# Minibinder design against a frataxin-like domain protein from Neoehrlichia

Target, the Neoehrlichia frataxin-like domain protein: MVKSLSISQFQNLACESLNSLLFLIENADYNNVLECDSYEGLIKIASEKNEYVISKHDFSMQIWVSSPLSGSVRFSYDSDLKIWCNEAGCNLVEFIKKEMHLLFNIVI

Starting minibinder: SMSKEERLAYGFDKGFEIYQAYRRGNLNFKYKDGEIKDKESAIEALKEIADFLKDQPGFEAFVKLIEDLIKKLQ

Backbone model:
Amino acid sequence: MVKSLSISQFQNLACESLNSLLFLIENADYNNVLECDSYEGLIKIASEKNEYVISKHDFSMQIWVSSPLSGSVRFSYDSDLKIWCNEAGCNLVEFIKKEMHLLFNIVI
Amino acid sequence: SMSKEERLAYGFDKGFEIYQAYRRGNLNFKYKDGEIKDKESAIEALKEIADFLKDQPGFEAFVKLIEDLIKKLQ
Repeated sequence: MVKSLSISQFQNLACESLNSLLFLIENADYNNVLECDSYEGLIKIASEKNEYVISKHDFSMQIWVSSPLSGSVRFSYDSDLKIWCNEAGCNLVEFIKKEMHLLFNIVI
Repeated sequence: SMSKEERLAYGFDKGFEIYQAYRRGNLNFKYKDGEIKDKESAIEALKEIADFLKDQPGFEAFVKLIEDLIKKLQ
């Protein structure tokens, strides 16, 4: 059973997840091919030709990934599994790992 | 008719699409009933998107990215 998140719980989980993703990407980018920027509730991951925007959106309580490969992909938190999931059943971290590998040959 | 959530998602998605097109050096794509073909049409679309999103909670950082892109295009 999926429990409702409060907006405060969502904000904390989303910010923690964005910070964790940024940390994973920065530490895996051994060749320094990416430029990563952090804003309140949004991270930007860029190369010369490609850019990701990953952001939290309070009105829907989702994390949105704007991907040059996949377009807009939206993740909701599953409280039972403790992961962010999209409609296809893919979790956020695995989605990012796959695309970082495909576009940048970065292994997370 | 589109809900507020659908309009916000559309605005965000189109803002990102224009942003990516700029980074790839290709501004030829459709927006609403028109086409973005040059810097002037891109700036107009981005200003409209930023104006729509700027008063919406949770879009502040994205609006800043759009405004920075507008400055680069000008």

Every structure and binding outcome described here is a computational prediction, not a measurement.

1. The first variant makes two substitutions in the binder's first helix, E5→W and F16→R. In the starting design, E5 rests against target F59, and F16 lies across target E51, V53, S66 and S67. The modelled interaction gets weaker, and the variant has no reliable placement on the target. A charged arginine may suit the surface around V53 poorly, but the bulky tryptophan could also be responsible.

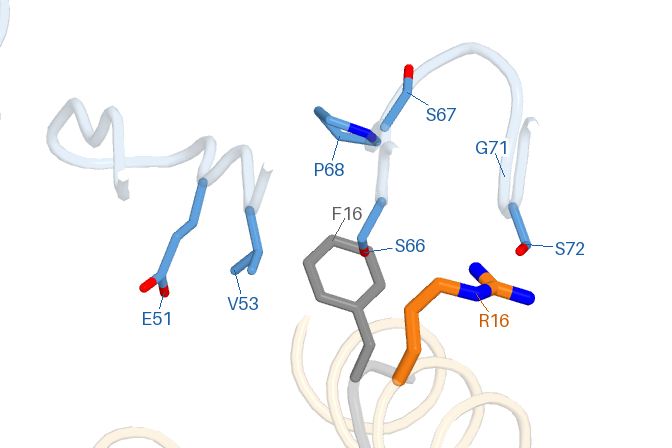
F16→R near target E51, V53, S66 and S67, with the old side chain in gray, the new one in orange and target residues in blue. In every panel, a dashed line is a polar contact in that particular model; the description keeps to bonds found in a majority of the models.

2. F16→K replaces the same ring, this time alongside L65→F in the binder's third helix, where leucine sits against target Y39, L42 and K44. This variant is expected to be a weaker binder, and its position is uncertain. Lysine lacks the flat face of phenylalanine, while a rigid ring at 65 may not fit where leucine does. The two effects cannot be separated.

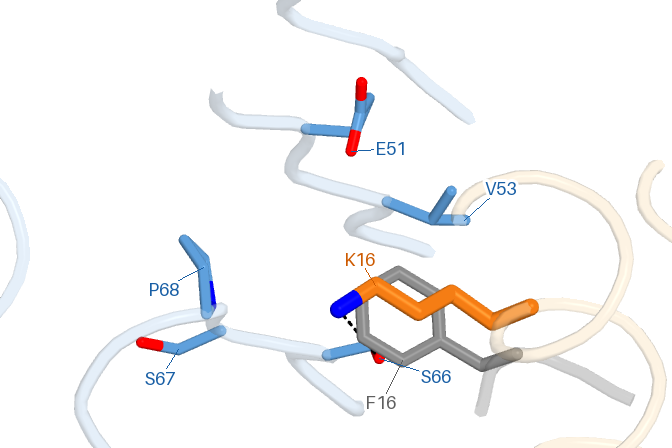
F16→K beside target E51, V53, S66 and S67.

3. F16→V shrinks the side chain over target V53 and its neighbours, and N26→D alters a binder loop residue with no lasting target contact. Predicted binding is essentially unchanged, and the starting design remains the parent sequence. V16 keeps only the contact with target S66, and D26 stays uninvolved. Binder Y19 now lies against target K44 and hydrogen-bonds to it, which may offset the lost packing.

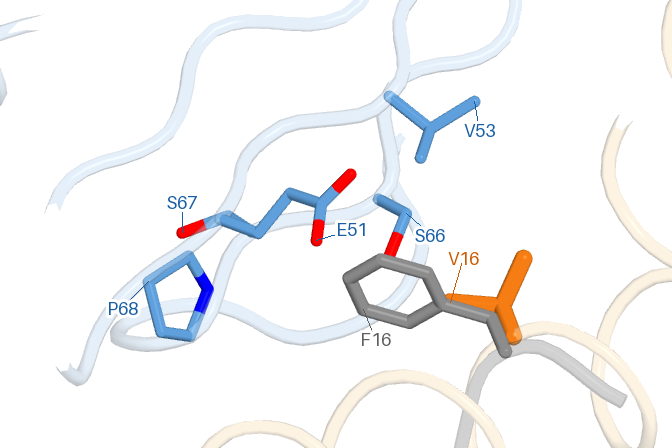
F16→V with target E51, V53, S66 and S67.

4. A9→D puts a charge on a first-helix position that touches target W64, and F16→A strips away the ring covering target V53 and S66. The result is a weaker modelled interaction, with no dependable binding arrangement. Pressing a carboxylate against tryptophan is probably costly, and alanine may leave too much of the neighbouring surface uncovered. Either could account for the result.

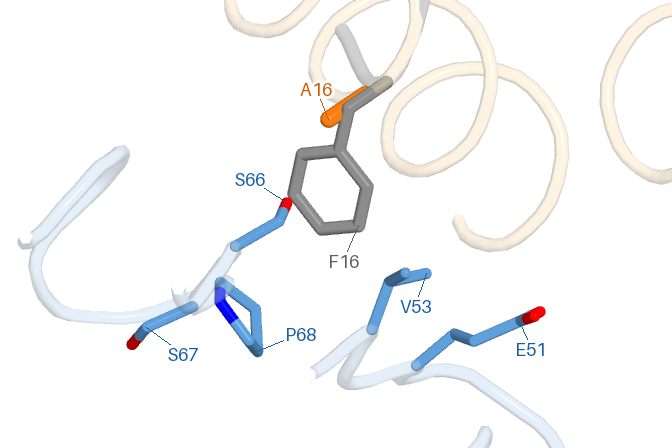
F16→A next to target E51, V53, S66 and S67.

5. F59→M is a single substitution in a binder loop, where the phenylalanine meets target H57 and the target's own F59. A weaker binder is expected, and the complex is no longer predicted with confidence. Methionine is also hydrophobic, so the likely loss is the rigid aromatic shape, which suits a patch made of other rings.

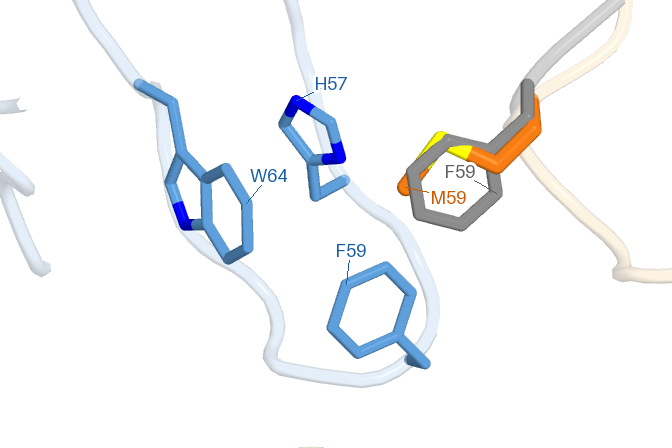
F59→M facing target H57, F59 and W64.

6. F16→Y adds a hydroxyl to the ring lying on target E51, V53, S66 and S67. With it comes L69→E, at a third-helix position that has no consistent target contact. The modelled interaction gets much stronger, and this variant becomes the parent sequence. Y16 retains the packing and hydrogen-bonds to the backbone of target E51, while E69 forms a salt bridge with target K44. Elsewhere, binder D68 gains a hydrogen bond to target Y39, and binder D13 loses its bond to target S72. Both substitutions supply a plausible polar anchor, so this comparison cannot divide the credit.

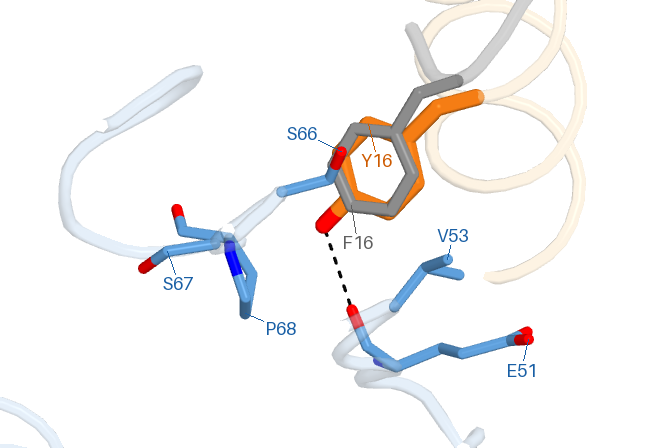
F16→Y among target E51, V53, S66, S67 and P68.

7. G11→N changes a first-helix glycine that does not regularly touch the target. The variant is expected to be a stronger binder and is carried forward. N11 makes no regular contact either. However, binder D13 recovers its hydrogen bond to target S72 and binder R23 settles against target E48 and K49, while the bond from binder D68 to target Y39 disappears. The benefit is presumably indirect: replacing a flexible glycine may steady the helix that carries much of the interface.

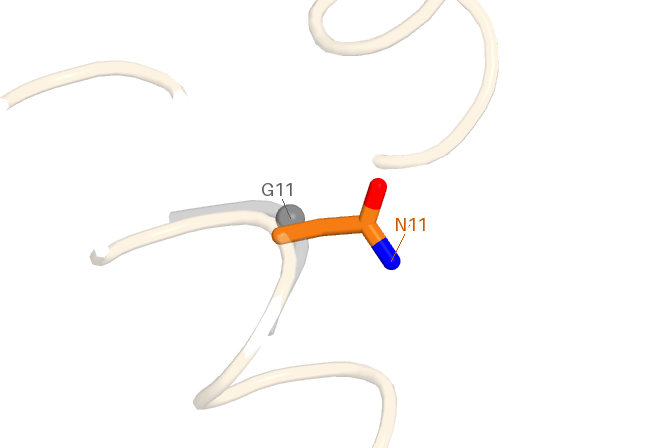
G11→N, with no target residue near enough to be drawn.

8. Y16→F removes the hydroxyl from the binder tyrosine, which hydrogen-bonds to the backbone of target E51 and packs against E51, V53, S66 and S67. Without it, the modelled interaction gets much weaker, so Y16 stays. The phenylalanine touches target V53, W64, V65 and S66, leaving E51 and S67. Binder Q20 also loses its hold on target K49 and P68, and binder R23 loses contact with target E48. The hydroxyl matters in this parent sequence, probably because its hydrogen bond keeps the helix aligned with the neighbouring target loops.

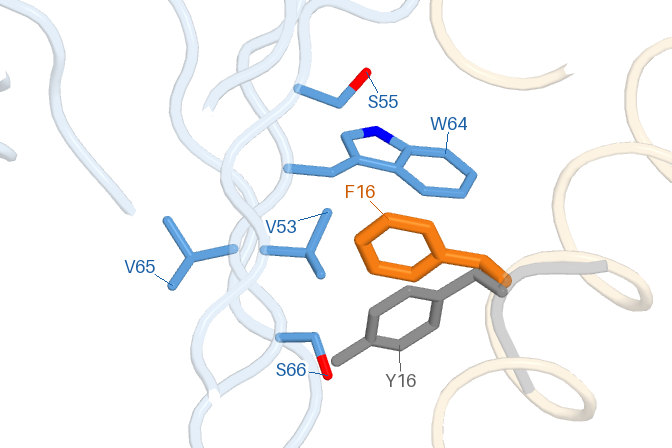
Y16→F near target V53, W64, V65 and S66, with the old binder superimposed on the new pose.

9. Y19→H changes a first-helix residue that touches and hydrogen-bonds to target E51, and F62→Y changes a third-helix residue resting on target L42. Together they give a stronger modelled interaction, and both enter the parent sequence. H19 and Y62 keep the same contacts as the residues they replace. The only addition is a close approach of binder R23 to target K44, both positively charged. The contacts do not explain the gain, and neither substitution can be credited alone.

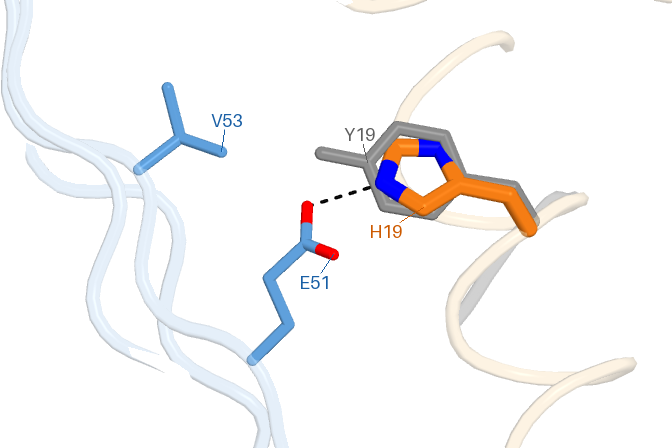
Y19→H beside target E51 and V53.

10. A9→G removes the binder methyl group that touches target W64, and F12→W enlarges the nearby first-helix ring that packs against target H57 and W64. This variant is expected to be a much weaker binder. It shifts on the target, and G9 only grazes W64 and R74. W12 keeps the old partners, reaches target V53 and hydrogen-bonds to target S66, so added contacts need not mean a better fit. The larger ring may displace the helix, or glycine may loosen it.

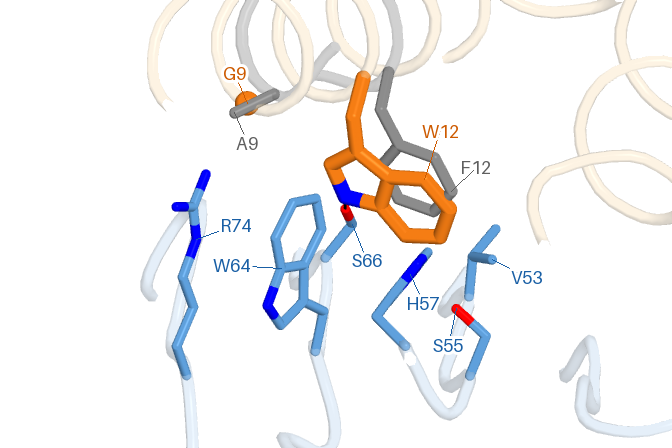
F12→W and A9→G with target V53, H57, W64, S66 and R74.

11. F12→I exchanges the ring on target H57 and W64 for a branched side chain. E69→K reverses the charge of the binder residue that pairs with target K44 and lies near target E51. The modelled interaction weakens sharply. I12 touches W64 but not H57, and K69 finds no stable partner. Binder H19 also loses its hydrogen bond to E51, and binder R23 no longer packs against that residue. Reduced aromatic packing and the broken salt bridge are both credible causes.

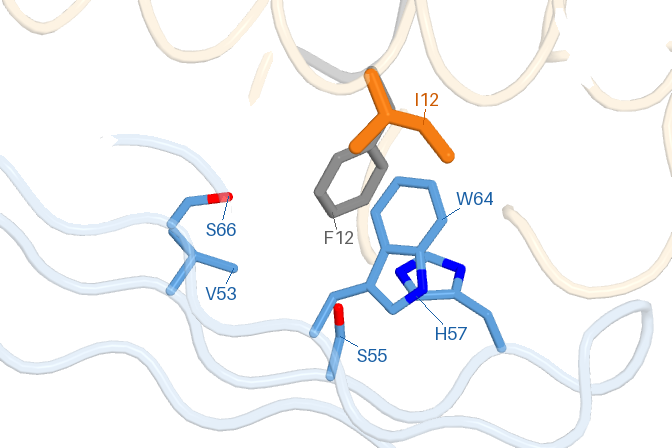
F12→I opposite target V53, H57, W64 and S66.

12. Q20→N shortens a first-helix side chain that hydrogen-bonds to the backbone of target K49 and E51 and rests on target P68. L65→M replaces the leucine that now contacts target Y39, L42, K44 and V53. A much weaker binder is expected. N20 only brushes its surroundings, M65 loses L42, and binder R24 gives up its hydrogen bond to target N50. Binder R23 also stops packing against E51. Asparagine seems too short to reach the backbone, though the altered fit at 65 may contribute too.

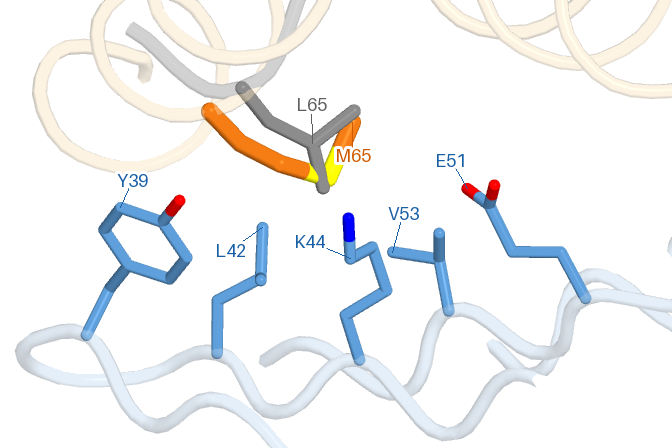
L65→M against target Y39, L42, K44 and V53.

13. F12→E places an acid at the binder position facing target H57 and W64, while L65→F puts a ring at the one facing target Y39, L42, K44 and V53. The modelled interaction gets much weaker, and no trustworthy pose emerges. Glutamate is probably a poor substitute for aromatic packing. L65→F also appears in variant 2, which hints at crowding, but in both cases another interface residue changes with it.

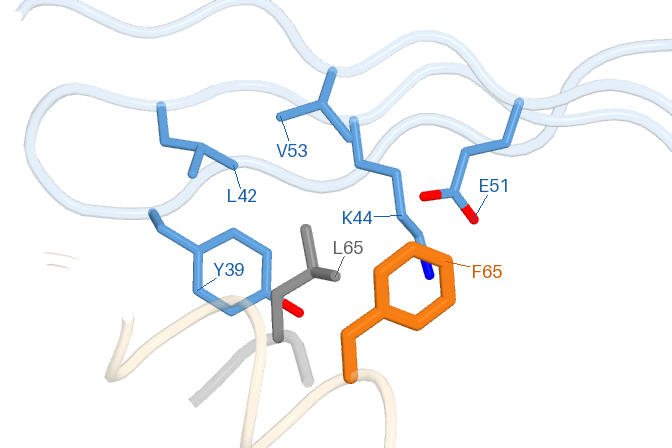
L65→F near target Y39, L42, K44 and V53, with the variant superimposed on the earlier design's pose.

14. D13→E lengthens the first-helix acid that hydrogen-bonds to target S72 and forms a salt bridge with target R74. Y62→H puts a smaller ring at the binder position on target L42. The pair is expected to make a much weaker binder. E13 keeps the bond to S72 but loses the salt bridge, while H62 still touches L42. Binder Y16, H19 and Q20 lose contacts with target S67, E51 and K49, respectively. The longer acid may misplace its charge, although an effect of the more polar ring at 62 cannot be excluded.

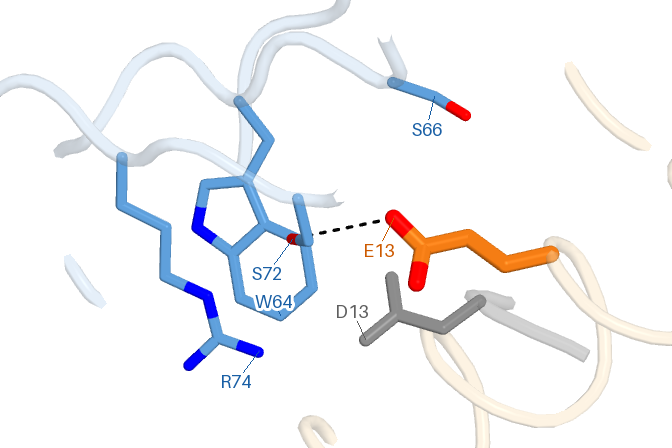
D13→E with target W64, S66, S72 and R74.

15. R24→I replaces a first-helix arginine that lies along target K49 and hydrogen-bonds to its backbone and to target N50. A61→L enlarges a third-helix residue tucked against target Y39 and L42. The modelled interaction is far weaker, and the binder's location becomes uncertain. Isoleucine cannot make arginine's side-chain hydrogen bonds, and leucine may be too large for the space alanine occupies. Their separate costs are unknown.

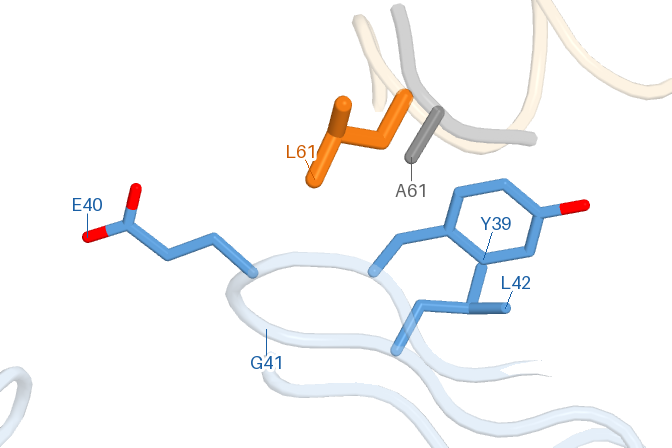
A61→L beside target Y39, E40, G41 and L42.

16. A9→G again removes the binder methyl on target W64, now with Q20→M at the glutamine that bonds to the backbone of target K49 and E51. This variant is expected to be a much weaker binder, and it lacks a convincing pose. Methionine has about the reach of glutamine but no amide for those hydrogen bonds. Glycine may also cost packing and helix stability, so the loss cannot be assigned to one position.

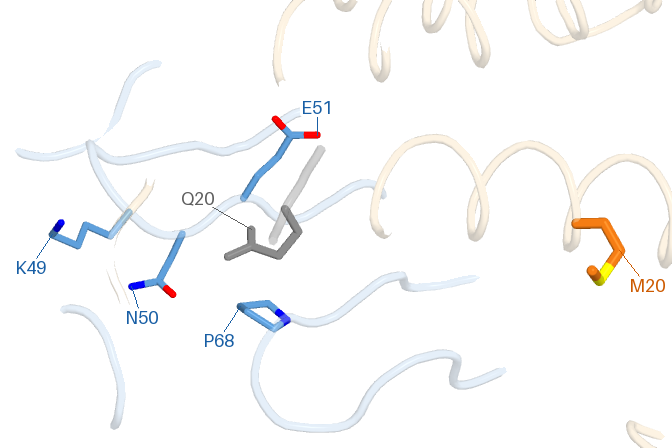
Q20→M near target K49, N50, E51 and P68, with the variant superimposed on the earlier design's pose.

The best design overall is variant 9, which carries G11→N, F16→Y, Y19→H, F62→Y and L69→E. Its interface is confidently predicted, and it is expected to be a much stronger binder than the starting design.

Final sequence: SMSKEERLAYNFDKGYEIHQAYRRGNLNFKYKDGEIKDKESAIEALKEIADFLKDQPGFEAYVKLIEDEIKKLQ

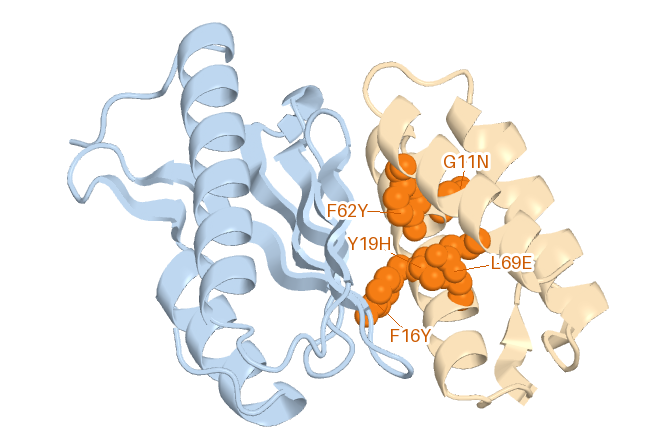
The final complex, with the target in pale blue, the binder in pale orange and the side chains that differ from the start as orange spheres.

The predictions favor a binder that covers the target's exposed strands with close-fitting nonpolar groups and anchors their edges with polar ones. The clearest preferences come from single substitutions: tyrosine over phenylalanine at binder 16, bonding to the backbone of target E51; phenylalanine over methionine at binder 59, against target H57 and F59; and asparagine over glycine at binder 11, away from the interface.

The remaining preferences rest on paired substitutions and are less certain. Target H57 and W64 appear best served by phenylalanine at binder 12, with alanine at 9 against W64. The patch around target Y39 and L42 suits a small residue at binder 61, tyrosine or phenylalanine at 62 and leucine at 65. Among charged contacts, the models favor aspartate at binder 13 for target R74 and glutamate at 69 for target K44. Target residues 47 to 51 call for hydrogen-bonding side chains of suitable reach, supplied by binder H19, Q20, R23 and R24.

The changes to avoid, on these predictions, are charges at binder 9, 12 and 16, glycine at 9 or 11, extra bulk at 12, 61 and 65, and a positive charge at 69. Even conservative substitutions deserve caution when they alter the reach of binder D13 or Q20.